Tuning a nanobody against SdhE

The surface this nanobody covers on SdhE, an FAD assembly factor from Hyphomicrobiales, is built from helices and their adjoining loops. It mixes exposed leucine, valine and isoleucine side chains with charged and polar neighbors.

Target sequence: MNDALIIRKKQLLYRANHRGIKEMDIIIGGYADAFIMDMPVDVLDEFEKIMSELDRDLLTWFVGEVEVPAHIKSPLFDTILQHTIDRQKNK

Starting nanobody: QLQLVESGGGLVQAGGSMRLSCAASRNIDHSIVGWHRQAPGKQRELVAKILLDATKYADSVKGRFTISRDNTKNTVYLQMNSLKVEDTAVYYCAALDLLEIQEYWGQGTQVTVSS

Backbone model:
Amino acid sequence: MNDALIIRKKQLLYRANHRGIKEMDIIIGGYADAFIMDMPVDVLDEFEKIMSELDRDLLTWFVGEVEVPAHIKSPLFDTILQHTIDRQKNK
Amino acid sequence: QLQLVESGGGLVQAGGSMRLSCAASRNIDHSIVGWHRQAPGKQRELVAKILLDATKYADSVKGRFTISRDNTKNTVYLQMNSLKVEDTAVYYCAALDLLEIQEYWGQGTQVTVSS
């Protein structure tokens, strides 16, 4: 893994864990804590796209209050919330 | 541990209204809280859920039911309007505490809608 990619992953890890809503720290940050260092670049690009949305919007999409927009809708988006739920089951 | 106690169930005639309460033994501000129901012979289904002020409803209850929360009382409500016989079920409160990553369930309260 080259230095630029390592730096990018560390910056995104920081951003994922320093959000405006504590619940988004838990959901987004928790996923990043577990997986970001192992993400190939194409997955990392998709993760960055999701986590760059406003926390308020992410909240309404994760809960299902409004339909996830087409540019965010993805297997990765579905997996992020499911990872938080699955941590509960693995306790 | 978190204890959840449902209340407000009972008998109501079709077209009527009822409000269920789910009182938590401690703070649930960082929990996904939901109402589920199970009718006789059917699988338990999600009715509504809330995290912060974001909500989701089952299609069968949308427009008729409203989930809400009062953080000062650690309580989540389900306001049920325009009740139908098919709404008859045991209603359960459940909370997924995101800080502890732990799921909790109440004992349930019976709602019976008569025609």
């Amino acid at each position: 893994m080259n230095d630029a990619l390592i730096i990018r992953k560390k910056q995104l890890l920081y951003r994922a864990n320093h959000r405006g809503i504590k619940e988004m720290d838990i959901i987004i940050g928790g996923y990043a804590d577990a997986f970001i260092m192992d993400m190939p670049v194409d997955v990392l690009d998709e993760f960055e796209k999701i986590m760059s949305e406003l926390d308020r919007d992410l909240l309404t999409w994760f809960v299902g209050e409004v339909e996830v927009p087409a540019h965010i809708k993805s297997p990765l988006f579905d997996t992020i919330l499911q990872h938080t739920i699955d941590r509960q089951k693995n306790k | 541990q978190l204890q959840l106690v449902e209340s407000g169930g009972g008998l109501v005639q079709a077209g009527g209204s009822m409000r269920l309460s789910c009182a938590a033994s401690r703070n649930i501000d960082h929990s996904i809280v939901g109402w589920h129901r199970q009718a006789p012979g059917k699988q338990r289904e999600l009715v509504a859920k809330i995290l912060l002020d974001a909500t989701k409803y089952a299609d069968s209850v949308k427009g008729r039911f409203t989930i809400s929360r009062d953080n000062t009382k650690n309580t989540v409500y389900l306001q049920m309007n325009s009740l139908k016989v098919e709404d008859t079920a045991v209603y359960y409160c459940a909370a997924l505490d995101l800080l502890e990553i732990q799921e909790y369930w109440g004992q349930g309260t019976q709602v019976t809608v008569s025609s």

Numbering is sequential along each chain, with no antibody scheme. Among the nanobody's binding loops, CDR1 meets target Lys22 and Glu23, while CDR2 covers Glu23, Arg56, Leu59 and Val63 through Glu65. CDR3 reaches from target Lys22 and Ile26 to the C-terminal region.

Every structure here is computed, and each effect on binding comes from a calculated assessment of the interface rather than an experiment. Each variant edits the best nanobody so far, called the parent.

Problem: Binder Lys49 rests on target Val63, and binder Ala54 on target Leu59 and Val63. What does K49Y+A54V do?

Solution: Predicted affinity is far lower, and no reliable binding pose emerges. Extra bulk around target Val63 may be responsible, though neither edit is tested alone.

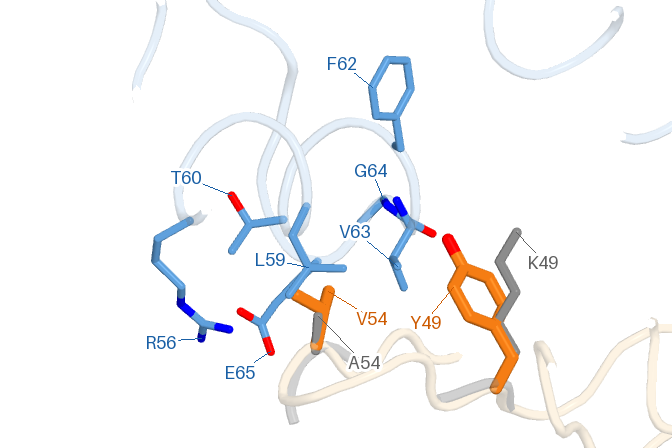
K49Y+A54V laid onto the parent's pose near target Leu59 and Val63, with old side chains gray, new ones orange and target residues blue. Throughout, dashed lines are the polar contacts of just the one model drawn; the text counts only contacts that most of the models share.

Problem: Binder Lys56 touches target Gly64, and binder Leu99 touches target Lys22. How does K56F+L99D fare?

Solution: It comes out ahead in the prediction and becomes the parent. Phe56 covers target Val63 as well as Gly64, while Asp99 forms a salt bridge with target Lys22. Either the broader nonpolar contact or the charge pairing could explain the gain.

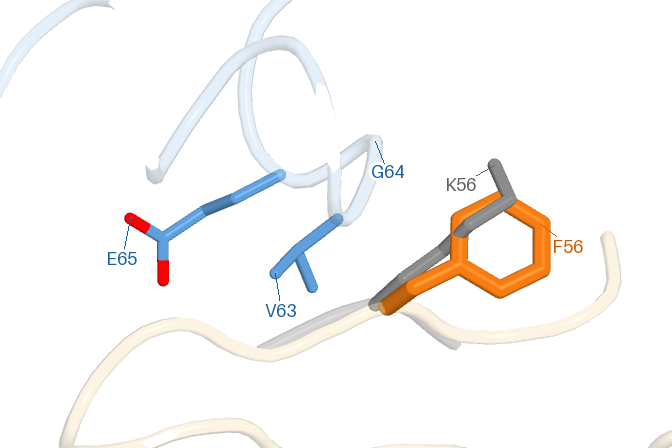
K56F beside target Val63 and Gly64.

Problem: In the binder, Asp97 has no stable contact, Ile101 lies against target Arg87 and Gln88, and Glu103 makes a backbone hydrogen bond to target Gln88. What follows from D97A+I101S+E103Q?

Solution: The combination is predicted to boost binding and is kept. Ser101 hydrogen-bonds to the backbone of target Thr84 and touches Gln88, while binder Ala97 and Gln103 hold no lasting contacts. The Asp99 salt bridge disappears, as does binder Glu100's backbone bond to target Lys91. The serine's bond may outweigh these losses, but removing negative charge could also matter.

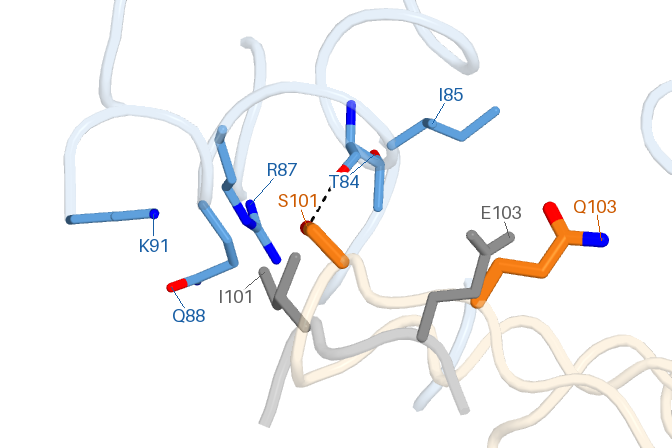
I101S+E103Q near target Thr84, Arg87 and Gln88.

Problem: Binder Leu52 contacts target Glu23 and Leu59, and binder Leu98 contacts target Glu23 and Ile26. What happens with L52P+L98V?

Solution: The variant falls far behind in the prediction and cannot be placed with confidence. Proline may distort CDR2, and valine may be too short to fill the leucine's place.

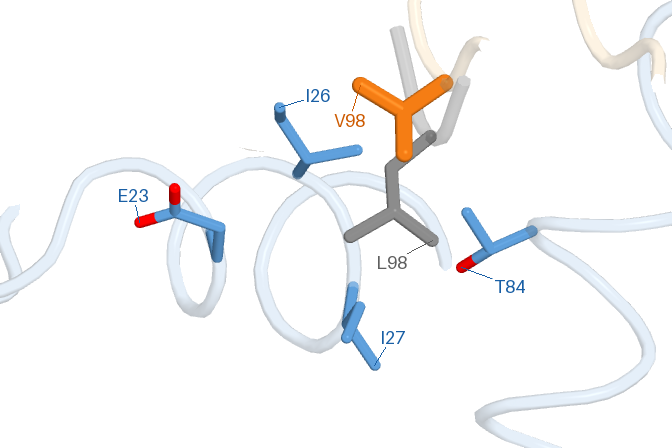
L98V laid onto the parent's pose near target Glu23 and Ile26.

Problem: Binder Leu51 sits among target Glu23, Leu59 and Val63, while binder Ser101 bonds to target Thr84. Does L51M+S101H change anything?

Solution: Predicted affinity is about the same, so the parent stays. Met51 additionally reaches target Ile27, while His101 trades the serine's contacts for packing against target Arg87. A gain and a loss may cancel.

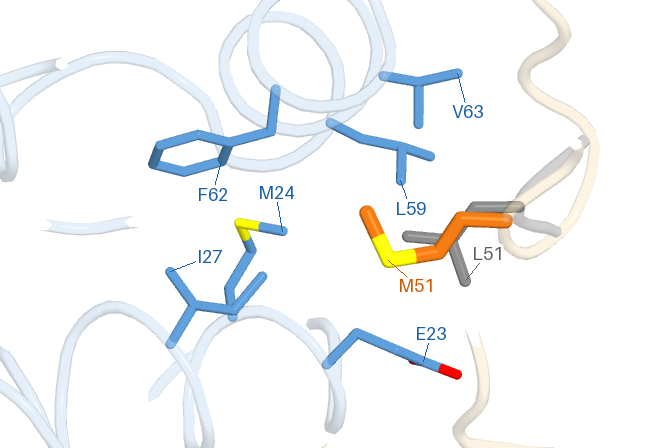
L51M among target Glu23, Ile27, Leu59 and Val63.

Problem: Binder His30 touches target Lys22 and hydrogen-bonds to Glu23, which binder Leu98 also contacts. What is the effect of H30Q+L98Y?

Solution: It is expected to hurt badly, and the pose becomes uncertain. Glutamine may not reproduce the histidine ring's fit, or tyrosine may crowd the target helix.

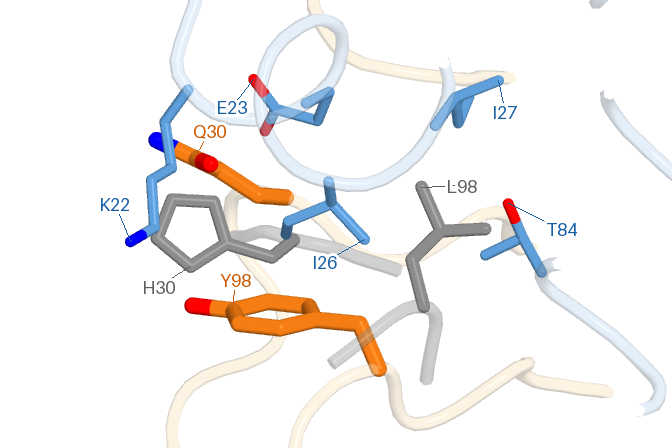
H30Q+L98Y laid onto the parent's pose near target Lys22, Glu23 and Ile26.

Problem: Binder Asp29 only grazes target Glu23, whereas binder Leu98 rests on both Glu23 and Ile26 of the target. Where does D29N+L98K land?

Solution: It lands far behind in the prediction, without a dependable pose. Although lysine could in principle pair with target Glu23, its charge probably suits the nonpolar Ile26 poorly. The other edit's share is unknown.

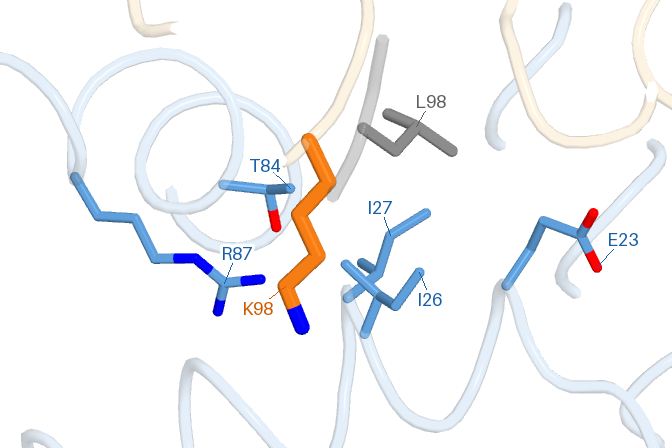
L98K laid onto the parent's pose beside target Glu23 and Ile26.

Problem: Binder Lys49 leans on target Val63, and binder Asp99 now just brushes target Ile26. What comes of K49W+D99L?

Solution: The pair is predicted to diminish binding sharply, leaving no convincing pose. The starting design accommodates Leu99, so the bulky tryptophan is the likelier cause.

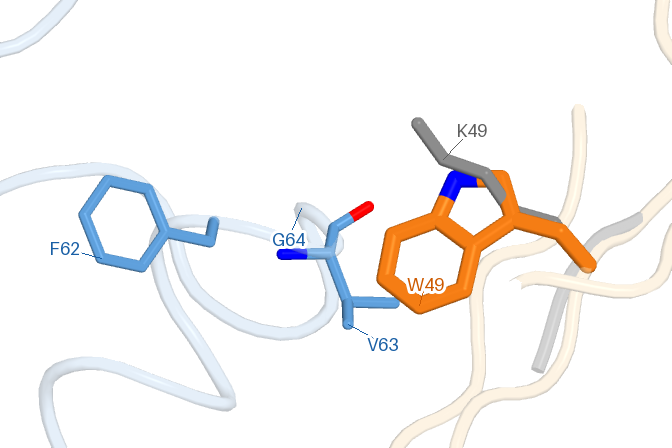
K49W laid onto the parent's pose near target Val63.

Problem: Binder Thr55 hydrogen-bonds to target Glu65 through both backbone and side chain, and binder Ser101 bonds to target Thr84. How does T55L+S101M compare?

Solution: Predicted affinity is much lower. Leu55 keeps only the backbone bond, and Met101 lies against target Thr84 and Arg87 without a hydrogen bond. Nonpolar contact apparently cannot replace what the hydroxyl groups supply.

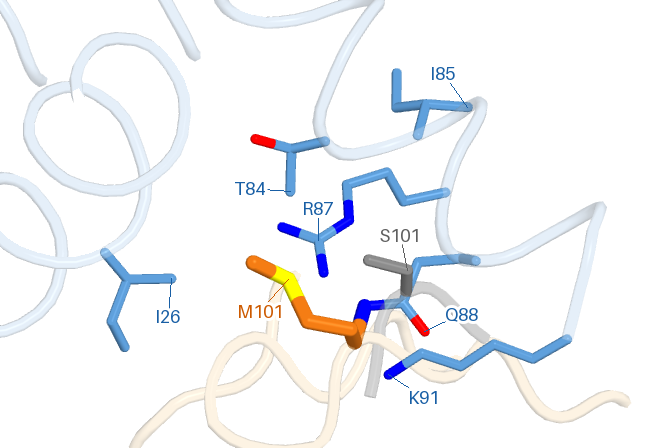
S101M beside target Thr84 and Arg87.

Problem: Binder Ala54 nestles against target Leu59 and Val63, and binder Thr55 bonds to target Glu65. What does A54K+T55Y bring?

Solution: It comes out far behind in the prediction, with no trustworthy placement. Lysine may be too large and charged for the alanine's nonpolar spot, and tyrosine probably cannot put its hydroxyl where threonine does.

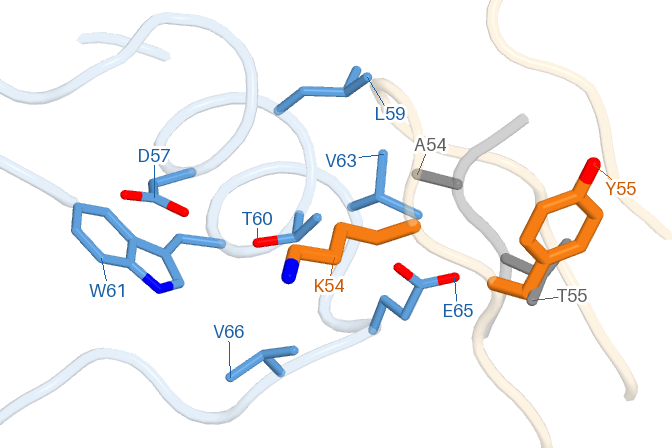
A54K+T55Y laid onto the parent's pose near target Leu59, Val63 and Glu65.

Problem: With binder Lys49 on target Val63 and binder Leu98 on target Glu23 and Ile26, what does K49Q+L98M do?

Solution: It is expected to hurt greatly. Yet Gln49 hydrogen-bonds to the backbone of target Val63, and Met98 adds target Ile27 to the leucine's partners. These contacts do not explain the drop.

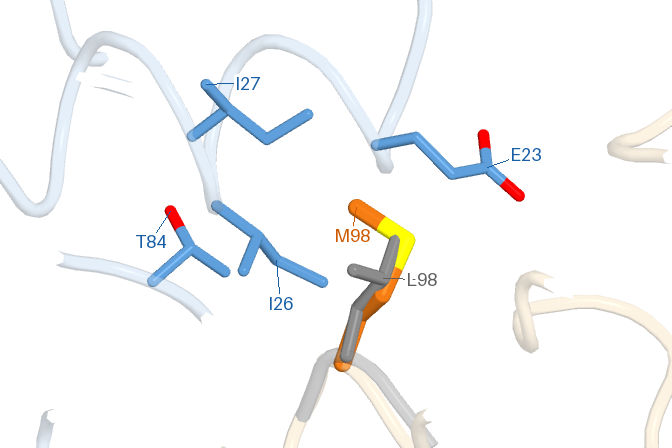
L98M near target Glu23, Ile26 and Ile27.

Problem: Binder Leu51 meets target Glu23, Leu59 and Val63, and binder Phe56 covers target Val63 and Gly64. How does L51F+F56Y turn out?

Solution: Predicted affinity drops steeply. Phe51 also reaches target Met24 and Ile27, while Tyr56 loses target Val63. The new ring at 51 may shift CDR2, or the added hydroxyl may disturb packing at 56.

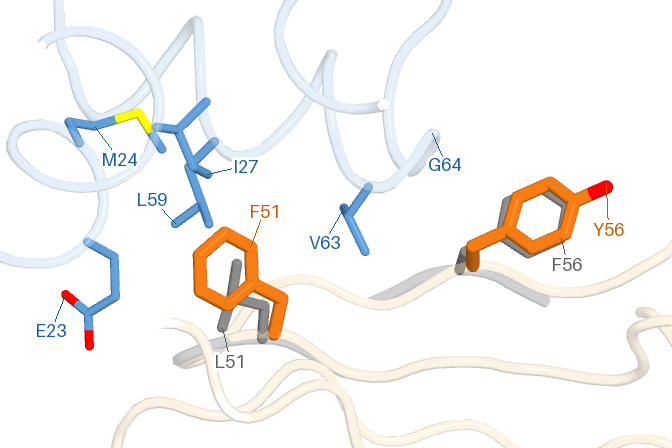
L51F+F56Y among target Met24, Ile27, Val63 and Gly64.

Problem: Binder Leu96 now rests on target Ile85, and binder Ala97 has no lasting target partner. What about L96M+A97T?

Solution: Predicted affinity is higher, and this variant becomes the parent. Met96 still touches target Ile85, and Thr97 gains no stable contact, so the cause is unclear. Flexible methionine might fit more closely, or threonine might steady the loop.

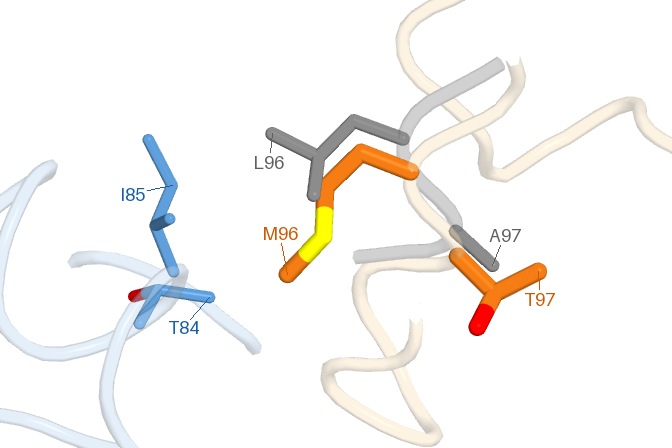
L96M+A97T near target Thr84 and Ile85.

Problem: Binder Thr55 bonds to target Glu65, while binder Glu100 lacks a stable contact. What results from T55K+E100Y?

Solution: The edits are predicted to diminish binding. Lys55 retains only the backbone bond, and Tyr100 merely skims target Arg87. As with leucine at 55, losing the threonine's bond is a plausible cost, even with a charge that complements the glutamate.

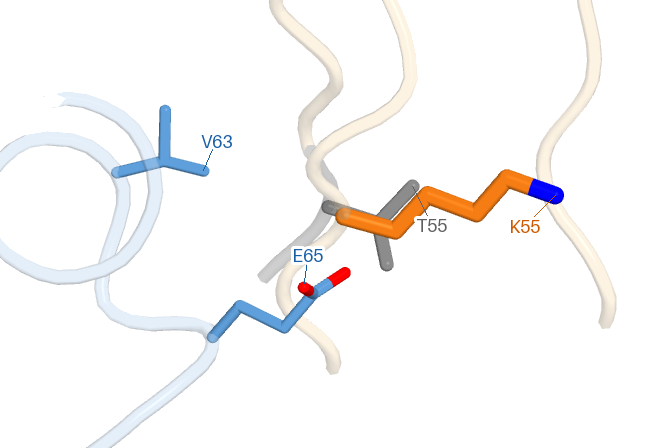
T55K beside target Val63 and Glu65.

Problem: Binder Phe56 covers target Val63 and Gly64, binder Met96 touches target Ile85, and binder Ser101 bonds to target Thr84. How does F56K+M96L+S101R fare?

Solution: It comes out behind in the prediction. The restored Lys56 and Leu96 keep the same partners, while Arg101 instead touches and hydrogen-bonds to target His83. Losing the Thr84 bond may matter, as may either reversion.

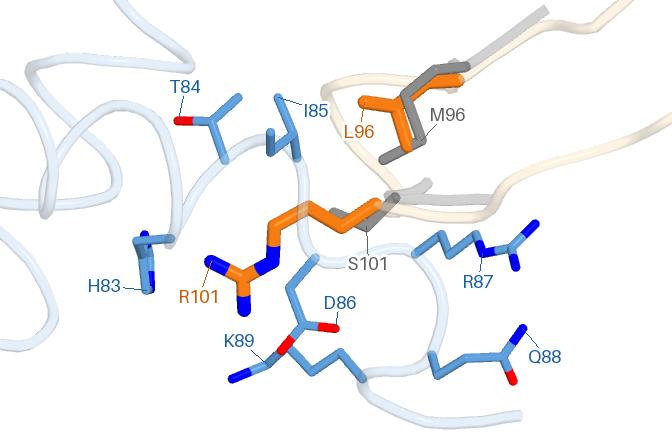
M96L+S101R near target His83, Thr84 and Ile85.

Problem: Binder Ser101 engages target Thr84 and Gln88, and binder Gln102 has no consistent contact. What does S101Q+Q102D do?

Solution: It is expected to hurt. Gln101 lies against target Arg87 and hydrogen-bonds to it, while binder Leu98 loses a contact it has with target Thr84 in the parent. The longer side chain may displace CDR3, though the new negative charge could contribute.

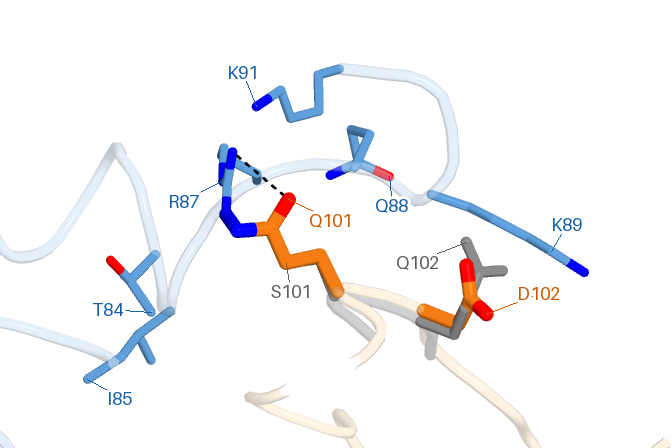
S101Q+Q102D near target Thr84, Arg87 and Gln88.

The best design overall carries K56F+L96M+D97T+L99D+I101S+E103Q. Its predicted affinity is far higher than the starting nanobody's, and its interface is modelled with confidence.

Final nanobody: QLQLVESGGGLVQAGGSMRLSCAASRNIDHSIVGWHRQAPGKQRELVAKILLDATFYADSVKGRFTISRDNTKNTVYLQMNSLKVEDTAVYYCAAMTLDESQQYWGQGTQVTVSS

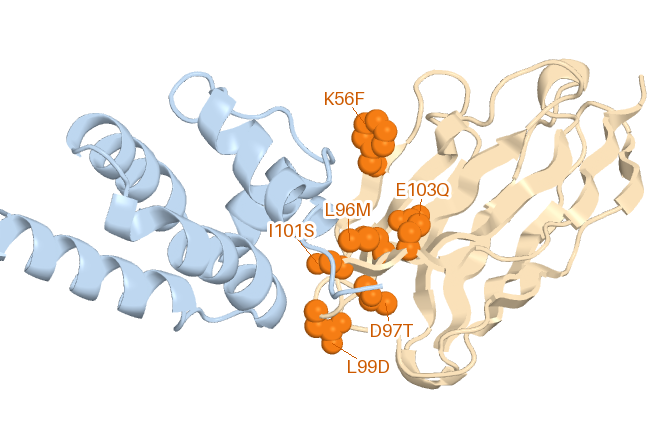
The final complex, with SdhE pale blue, the nanobody pale orange and side chains that differ from the start as orange spheres.

Against SdhE, the predictions favor nonpolar cover over target Leu59, Val63 and Gly64, supplied by binder Leu51, Leu52, a small Ala54 and an aromatic Phe56. Methionine appears tolerable at 51. In CDR3, they favor Leu98 against target Glu23, Ile26 and Thr84, and a nonpolar residue such as Met96 on target Ile85.

Polar contacts complete the interface: binder His30 with target Glu23, binder Asp53 with target Arg56, and the short hydroxyl side chains of binder Thr55 and Ser101 with target Glu65 and the Thr84 backbone, respectively.

Because the edits come in groups, the cautions rest on recurring patterns. Every variant that replaces binder Lys49, Ala54 or Leu98 falls far behind, although Lys49 is not among the final design's main contacts. The predictions also favor keeping Thr55 and avoiding long side chains at 101. Reaching more target residues does not by itself raise predicted affinity.